An exposed strand edge needs backbone hydrogen bonds, while the oily faces of the helices beside it need cover from water. A binder had to supply both at this site on prophage minor tail protein Z (GPZ) from Rhodobacterales. All structures and outcomes here were computed, and no affinity was measured.

The target, possibly one domain of the protein: MFNVNGYEDRELQRFANRLGALGKEGPKVANRAINRAGDMARAQVVRTLAVEVGLPQKTIRAAVHTRRSDWDHLSYTLESVGGDVSLRYFKKRETRDGVVAYLGRSRGNEEFIGNTFFRGGAFPGRRVDLTGTLGGHVYGRAGGRTELERLRSGVVIPLEMVEGASAVAFDEVVAKVLPQRLDHEIGRVL

The starting design, an 84-residue minibinder: MKKKIELDIEEYLDKKMKEEIAEMESIIEGLESGELKLSEEEKRKIVIKSLSFLITVLFFGYPNDEEFEIFMKTRKELKRKLSQ

This is the structural model for those sequences.
Amino acid sequence: MFNVNGYEDRELQRFANRLGALGKEGPKVANRAINRAGDMARAQVVRTLAVEVGLPQKTIRAAVHTRRSDWDHLSYTLESVGGDVSLRYFKKRETRDGVVAYLGRSRGNEEFIGNTFFRGGAFPGRRVDLTGTLGGHVYGRAGGRTELERLRSGVVIPLEMVEGASAVAFDEVVAKVLPQRLDHEIGRVL
Amino acid sequence: MKKKIELDIEEYLDKKMKEEIAEMESIIEGLESGELKLSEEEKRKIVIKSLSFLITVLFFGYPNDEEFEIFMKTRKELKRKLSQ
């Protein structure tokens, strides 16, 4: 039979001995564990978000700001500020009738946007690529005028971060990693 | 638009404390009803898991004395039931 009291007494005595020797290192230990778990969770958020919305990880990292834990504030924060992202940042191709944009898994990967362009010229005989002149943005031809309207993707990175699979990924990584890192850091200083 | 995701150590420990208490209460209830049957290995894992969490909160400190007291009381009852 497992002796609950004998096992627990031994483990608590080991803990008490080590804690007495350490003094007040709790915040330092917590800080290291939080930042390690947070960094791992952030990495998974970036990977997941990039797939879900069809943007390069570099673009996601630029849009998601990190505040790391410190001794005075034991928390790890991912923050994003922004609005509807221009289609310029997305992988896309031009067809005779419009632009096919790759808006990630959450939007079925491909979306056709009729009567638009980003390269210009008559399809397919046009050999001049105006992508650079147009800044990579997608424009609509509606209206019959020389004035162009720049199209947005419908992707709002702050919302995608907190409402989608990346928020779940953050929580799952934290739930798995943070207990392990806390145990590791406690054992390291004890 | 501005949104954030936050990992806060006090919020984590508070959530974890509530989960641990609820889990222990569920086990106690199952043992009292007779519906839960546990091997000696399963009993050992349950005790070790709750002990590991106890060590963690003692190391970092737990600010809510009332909840900590509930945890300790519930854990004592659980150990008693597992020893029967």

The binder's opening strand paired with the target's, and its helices lay against the target's helices. A script chose the swaps, and each mutant was built on and compared with the best design so far, the incumbent.

With L to F at position 51, predicted affinity stood level with the incumbent's. The ring, on the binder's second helix, touched the same target residues as leucine had: Y7, E8, E11 and L12.

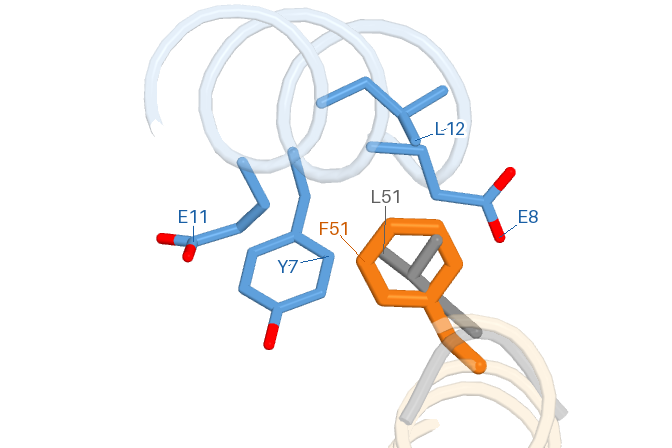
L to F at position 51 beside target Y7, E8, E11 and L12, with the old side chain gray, the new one orange and target residues blue. Dashes in these pictures mark polar contacts in a single prediction; a bond that most other predictions lack is treated as absent in the text.

K to Q at position 4 retained the predicted affinity. This strand residue still lay against target T77 and E79, and its added hydrogen bond to E79 brought no evident benefit.

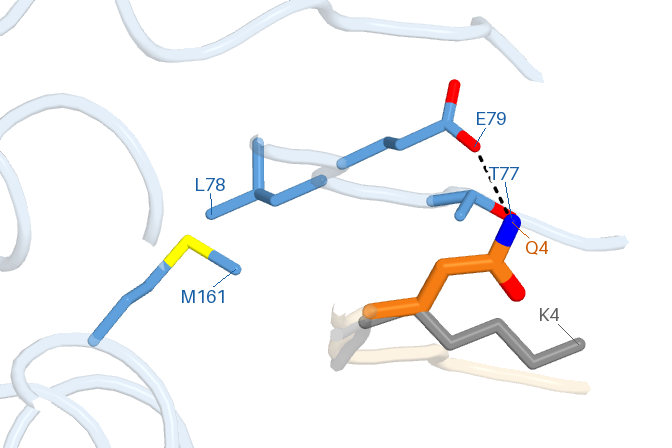
K to Q at position 4, near target T77 and E79.

A mutant combining E to D at position 6, D to E at position 8 and K to P at position 79 was predicted to bind just like the incumbent. Position 6 moved its hydrogen bond from target S75 to T77, position 8 stayed against S75, and proline gave up a salt bridge to target E8. Gains and losses may have cancelled.

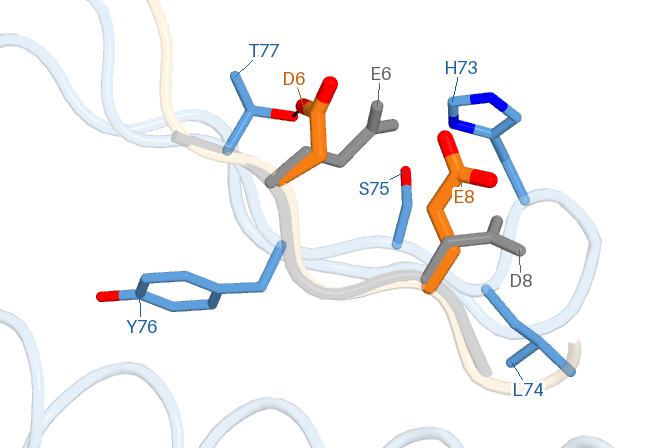
E to D at position 6 and D to E at position 8, near target S75 and T77.

With K to Q at position 2, modelled binding appeared unaffected. A hydrogen bond replaced the salt bridge to target E79, and packing on E79 and V81 persisted.

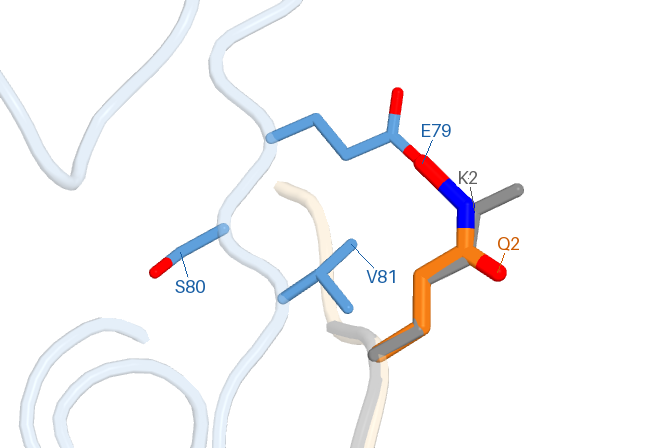
K to Q at position 2, near target E79 and V81.

K to M at position 3 made an equivalent binder in the prediction. Methionine, like the greasy stem of lysine, rested on target P158 and V162, and the backbone bond to S80 remained.

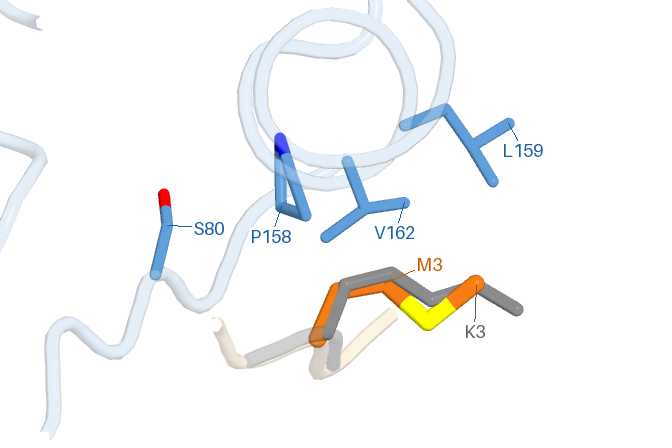
K to M at position 3, near target S80, P158 and V162.

L to F at position 54 left computed affinity unchanged. Leucine, on the second helix, had only grazed target E8. The ring reached target L12, apparently too small a gain to matter.

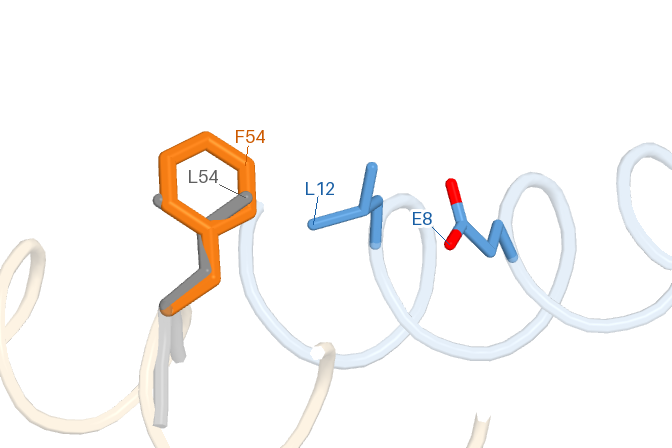
L to F at position 54, near target E8 and L12.

After K to L at position 2, expected affinity was on a par with the incumbent's. Leucine packed on target E79 and V81 without any polar bond, suggesting that the salt bridge was dispensable.

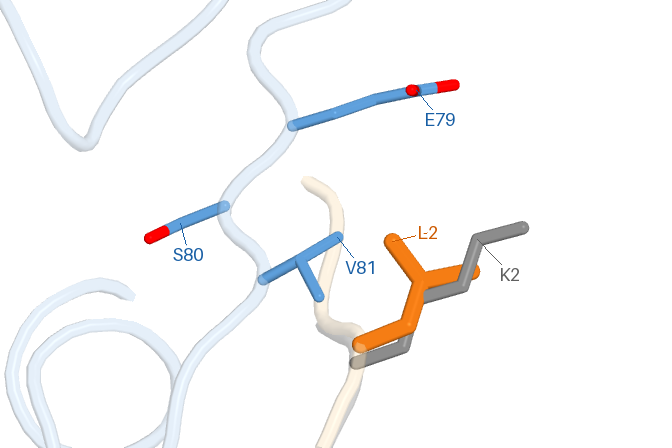
K to L at position 2, near target E79 and V81.

Together, E to T at position 6, Y to L at position 12 and R to M at position 44 diminished predicted affinity. Binder T6 bonded to target T77 instead of S75, and M44 stayed on target F2. In the first helix, the smaller residue at 12 touched target V174 instead of L178. Binder L7 also lost L178, and binder I9 lost its backbone bond to target L74. The end of the strand pairing may have loosened, though no single swap could be blamed.

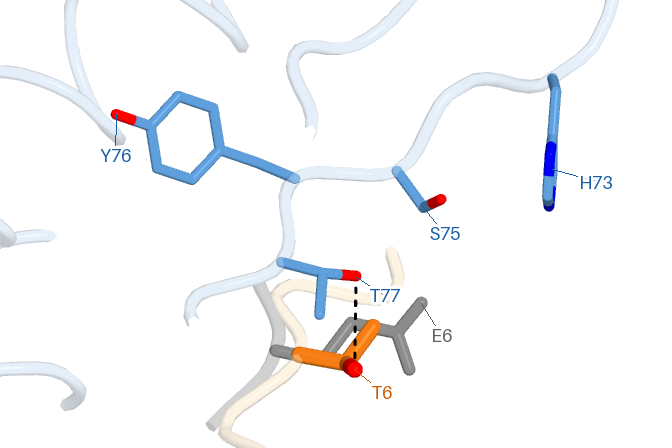
E to T at position 6, near target S75 and T77.

With K to Q at position 3, the binder was expected to hold the target as before. Glutamine kept the backbone bond to target S80 and the packing on P158 and V162, so a charge seemed unnecessary here.

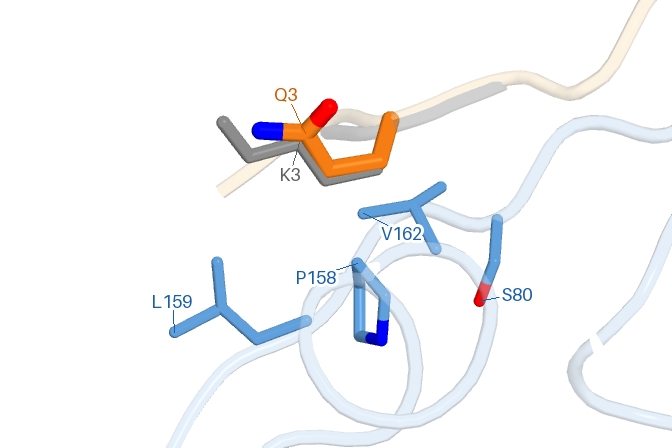
K to Q at position 3, near target S80, P158 and V162.

With E to D at position 6 alone, modelled binding appeared enhanced, and this mutant became the incumbent. The shorter side chain hydrogen-bonded to target T77, where glutamate had used S75, and binder T56 gained contact with target I186. Aspartate may have suited these hydroxyls better, but both changes had also appeared in mutants that did not improve, so the contacts left the gain partly unexplained.

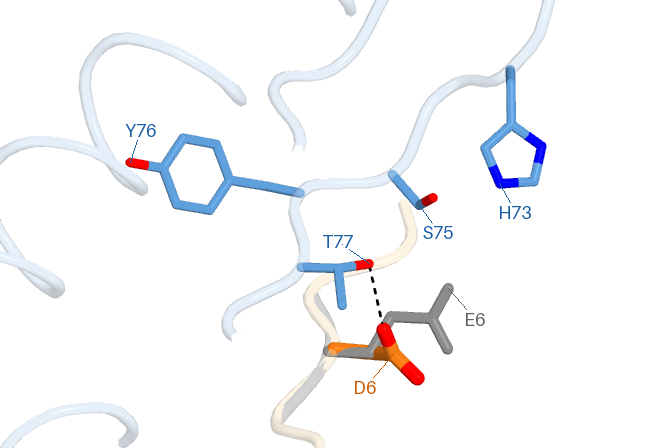
E to D at position 6, near target S75 and T77.

I to F at position 9 made a better binder in the prediction and was carried forward alongside D6. At the start of the first helix, isoleucine had sat among target I34, L74 and L182. Phenylalanine kept those neighbours and the backbone bond to L74, and also reached A30. The larger ring probably filled this hydrophobic pocket more completely.

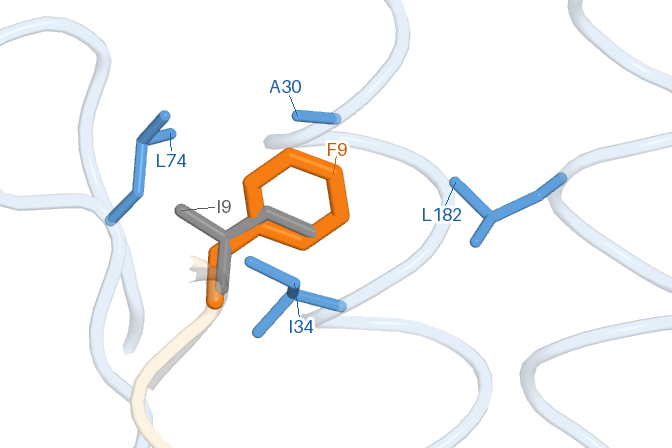
I to F at position 9, among target A30, I34, L74 and L182.

I to V at position 48 kept computed affinity where it was. Though a carbon smaller, this second-helix residue still touched target Y7.

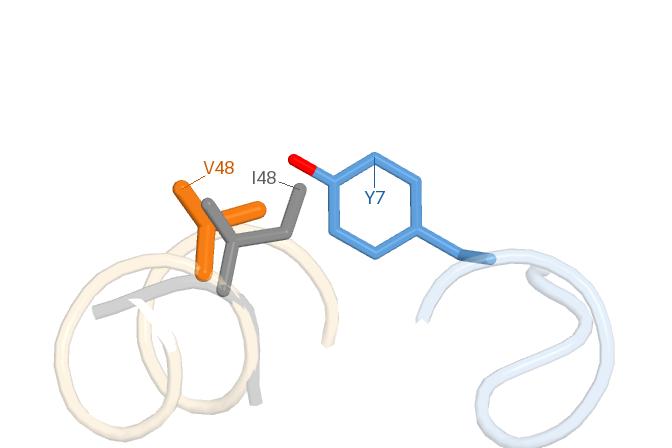
I to V at position 48, beside target Y7.

After K to R at position 3, V to E at position 47 and R to K at position 75, predicted affinity matched the incumbent's. Arginine preserved the strand contacts at position 3. Binder E47 left target F2 and V4, and K75, on the third helix, merely brushed target N5 instead of forming a salt bridge with E8. Those lost contacts may have contributed little.

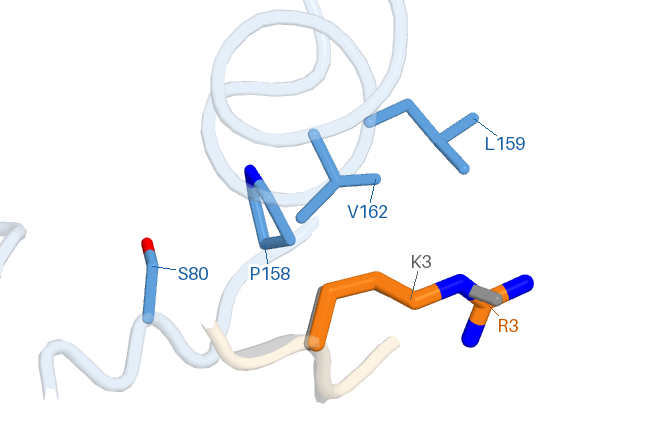
K to R at position 3, near target S80, P158, L159 and V162.

V to Q at position 47 also retained the predicted affinity. Glutamine made no lasting contact where valine had covered target F2 and V4, further evidence that this patch carried little of the load.

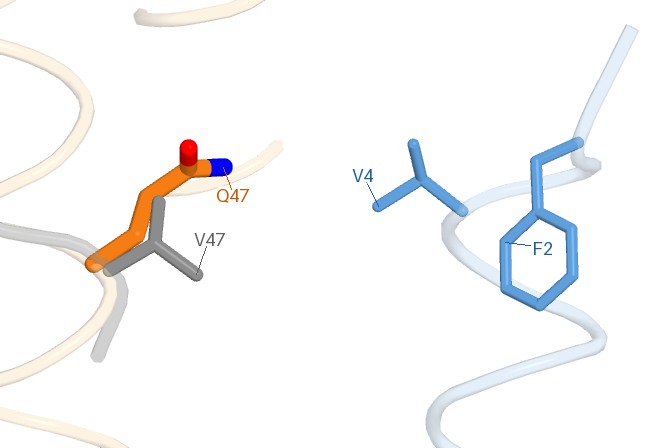
V to Q at position 47, near target F2 and V4.

With D to Q at position 6, the mutant was modelled to bind about as tightly as the incumbent. There, aspartate had bonded to both target S75 and T77. Glutamine kept the T77 bond and rested against S75, so neither a short side chain nor a negative charge seemed essential.

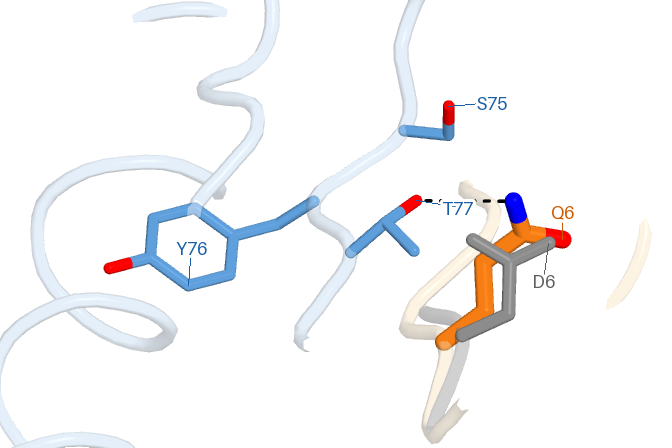
D to Q at position 6, near target S75 and T77.

In the presence of D to E at position 6, Y to W at position 12 and L to F at position 51, predicted binding strengthened, and this mutant became the incumbent. Position 6, back to its original glutamate, bonded only to target S75, and binder F51 kept leucine's partners. Tryptophan added target P179 to the L178 and L182 that tyrosine had covered. Its broader ring was a plausible source of the gain, since the swap at 51 had been neutral earlier, but it was never tested alone.

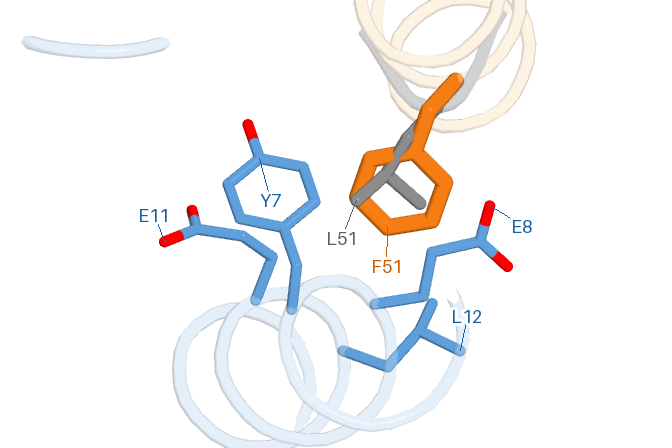
L to F at position 51, beside target Y7, E8, E11 and L12.

F to S at position 59 made a poorer binder in the prediction and was discarded. From the second helix, phenylalanine had reached target F15, L22, E25, V29, I186 and V189. Serine only skimmed F15, L22 and I186, probably leaving a largely hydrophobic hollow unfilled.

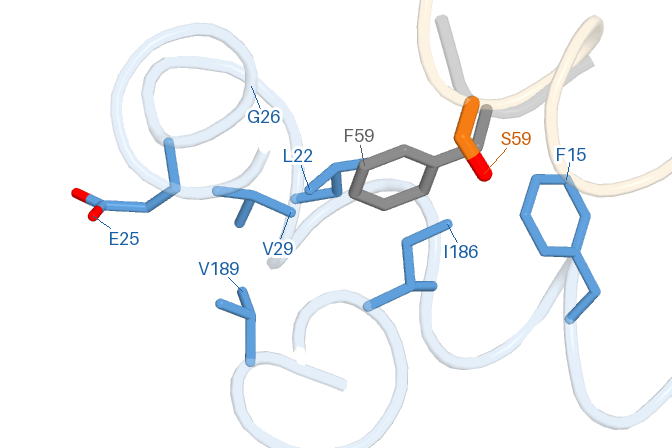
F to S at position 59, among target F15, L22, V29, I186 and V189.

The best design overall differed from the start by I to F at position 9, Y to W at position 12 and L to F at position 51. It was predicted to bind far better than the starting design, with a confidently modelled interface.

Its sequence: MKKKIELDFEEWLDKKMKEEIAEMESIIEGLESGELKLSEEEKRKIVIKSFSFLITVLFFGYPNDEEFEIFMKTRKELKRKLSQ

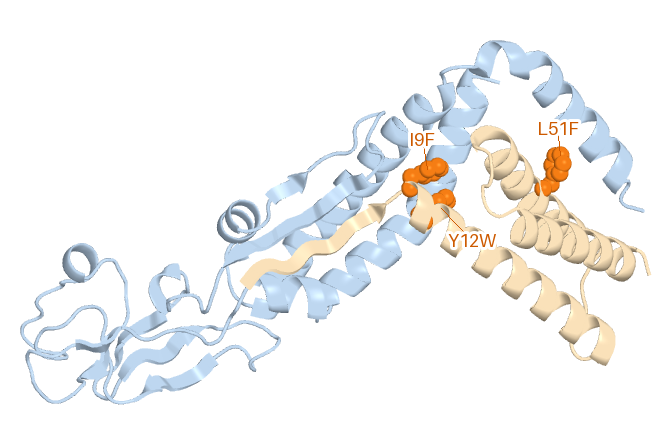
The final complex, with the target pale blue, the binder pale orange and side chains that differ from the start as orange spheres.

The predictions favored a binder that paired its backbone with the target's strand from L74 to G82 and set large aromatics into the hydrophobic surfaces nearby. The clearest cases were binder F9, in the pocket of target A30, I34, L74 and L182, and binder F59, between target F15, L22, V29 and I186. Binder W12 over target L178, P179 and L182 had support only in combination. Binder I5, L7, I55, L58 and F60 supplied further hydrophobic packing but were never varied.

Binder position 6 accepted several polar side chains facing target S75 and T77, with aspartate ahead of glutamate in their one isolated comparison. Positions 2, 3, 4, 47, 48, 51 and 54 tolerated the swaps tried, and the salt bridge to target E79 appeared optional. The predictions argued against a small polar residue at binder position 59 and, less certainly, against shrinking position 12 or losing the backbone bond to target L74.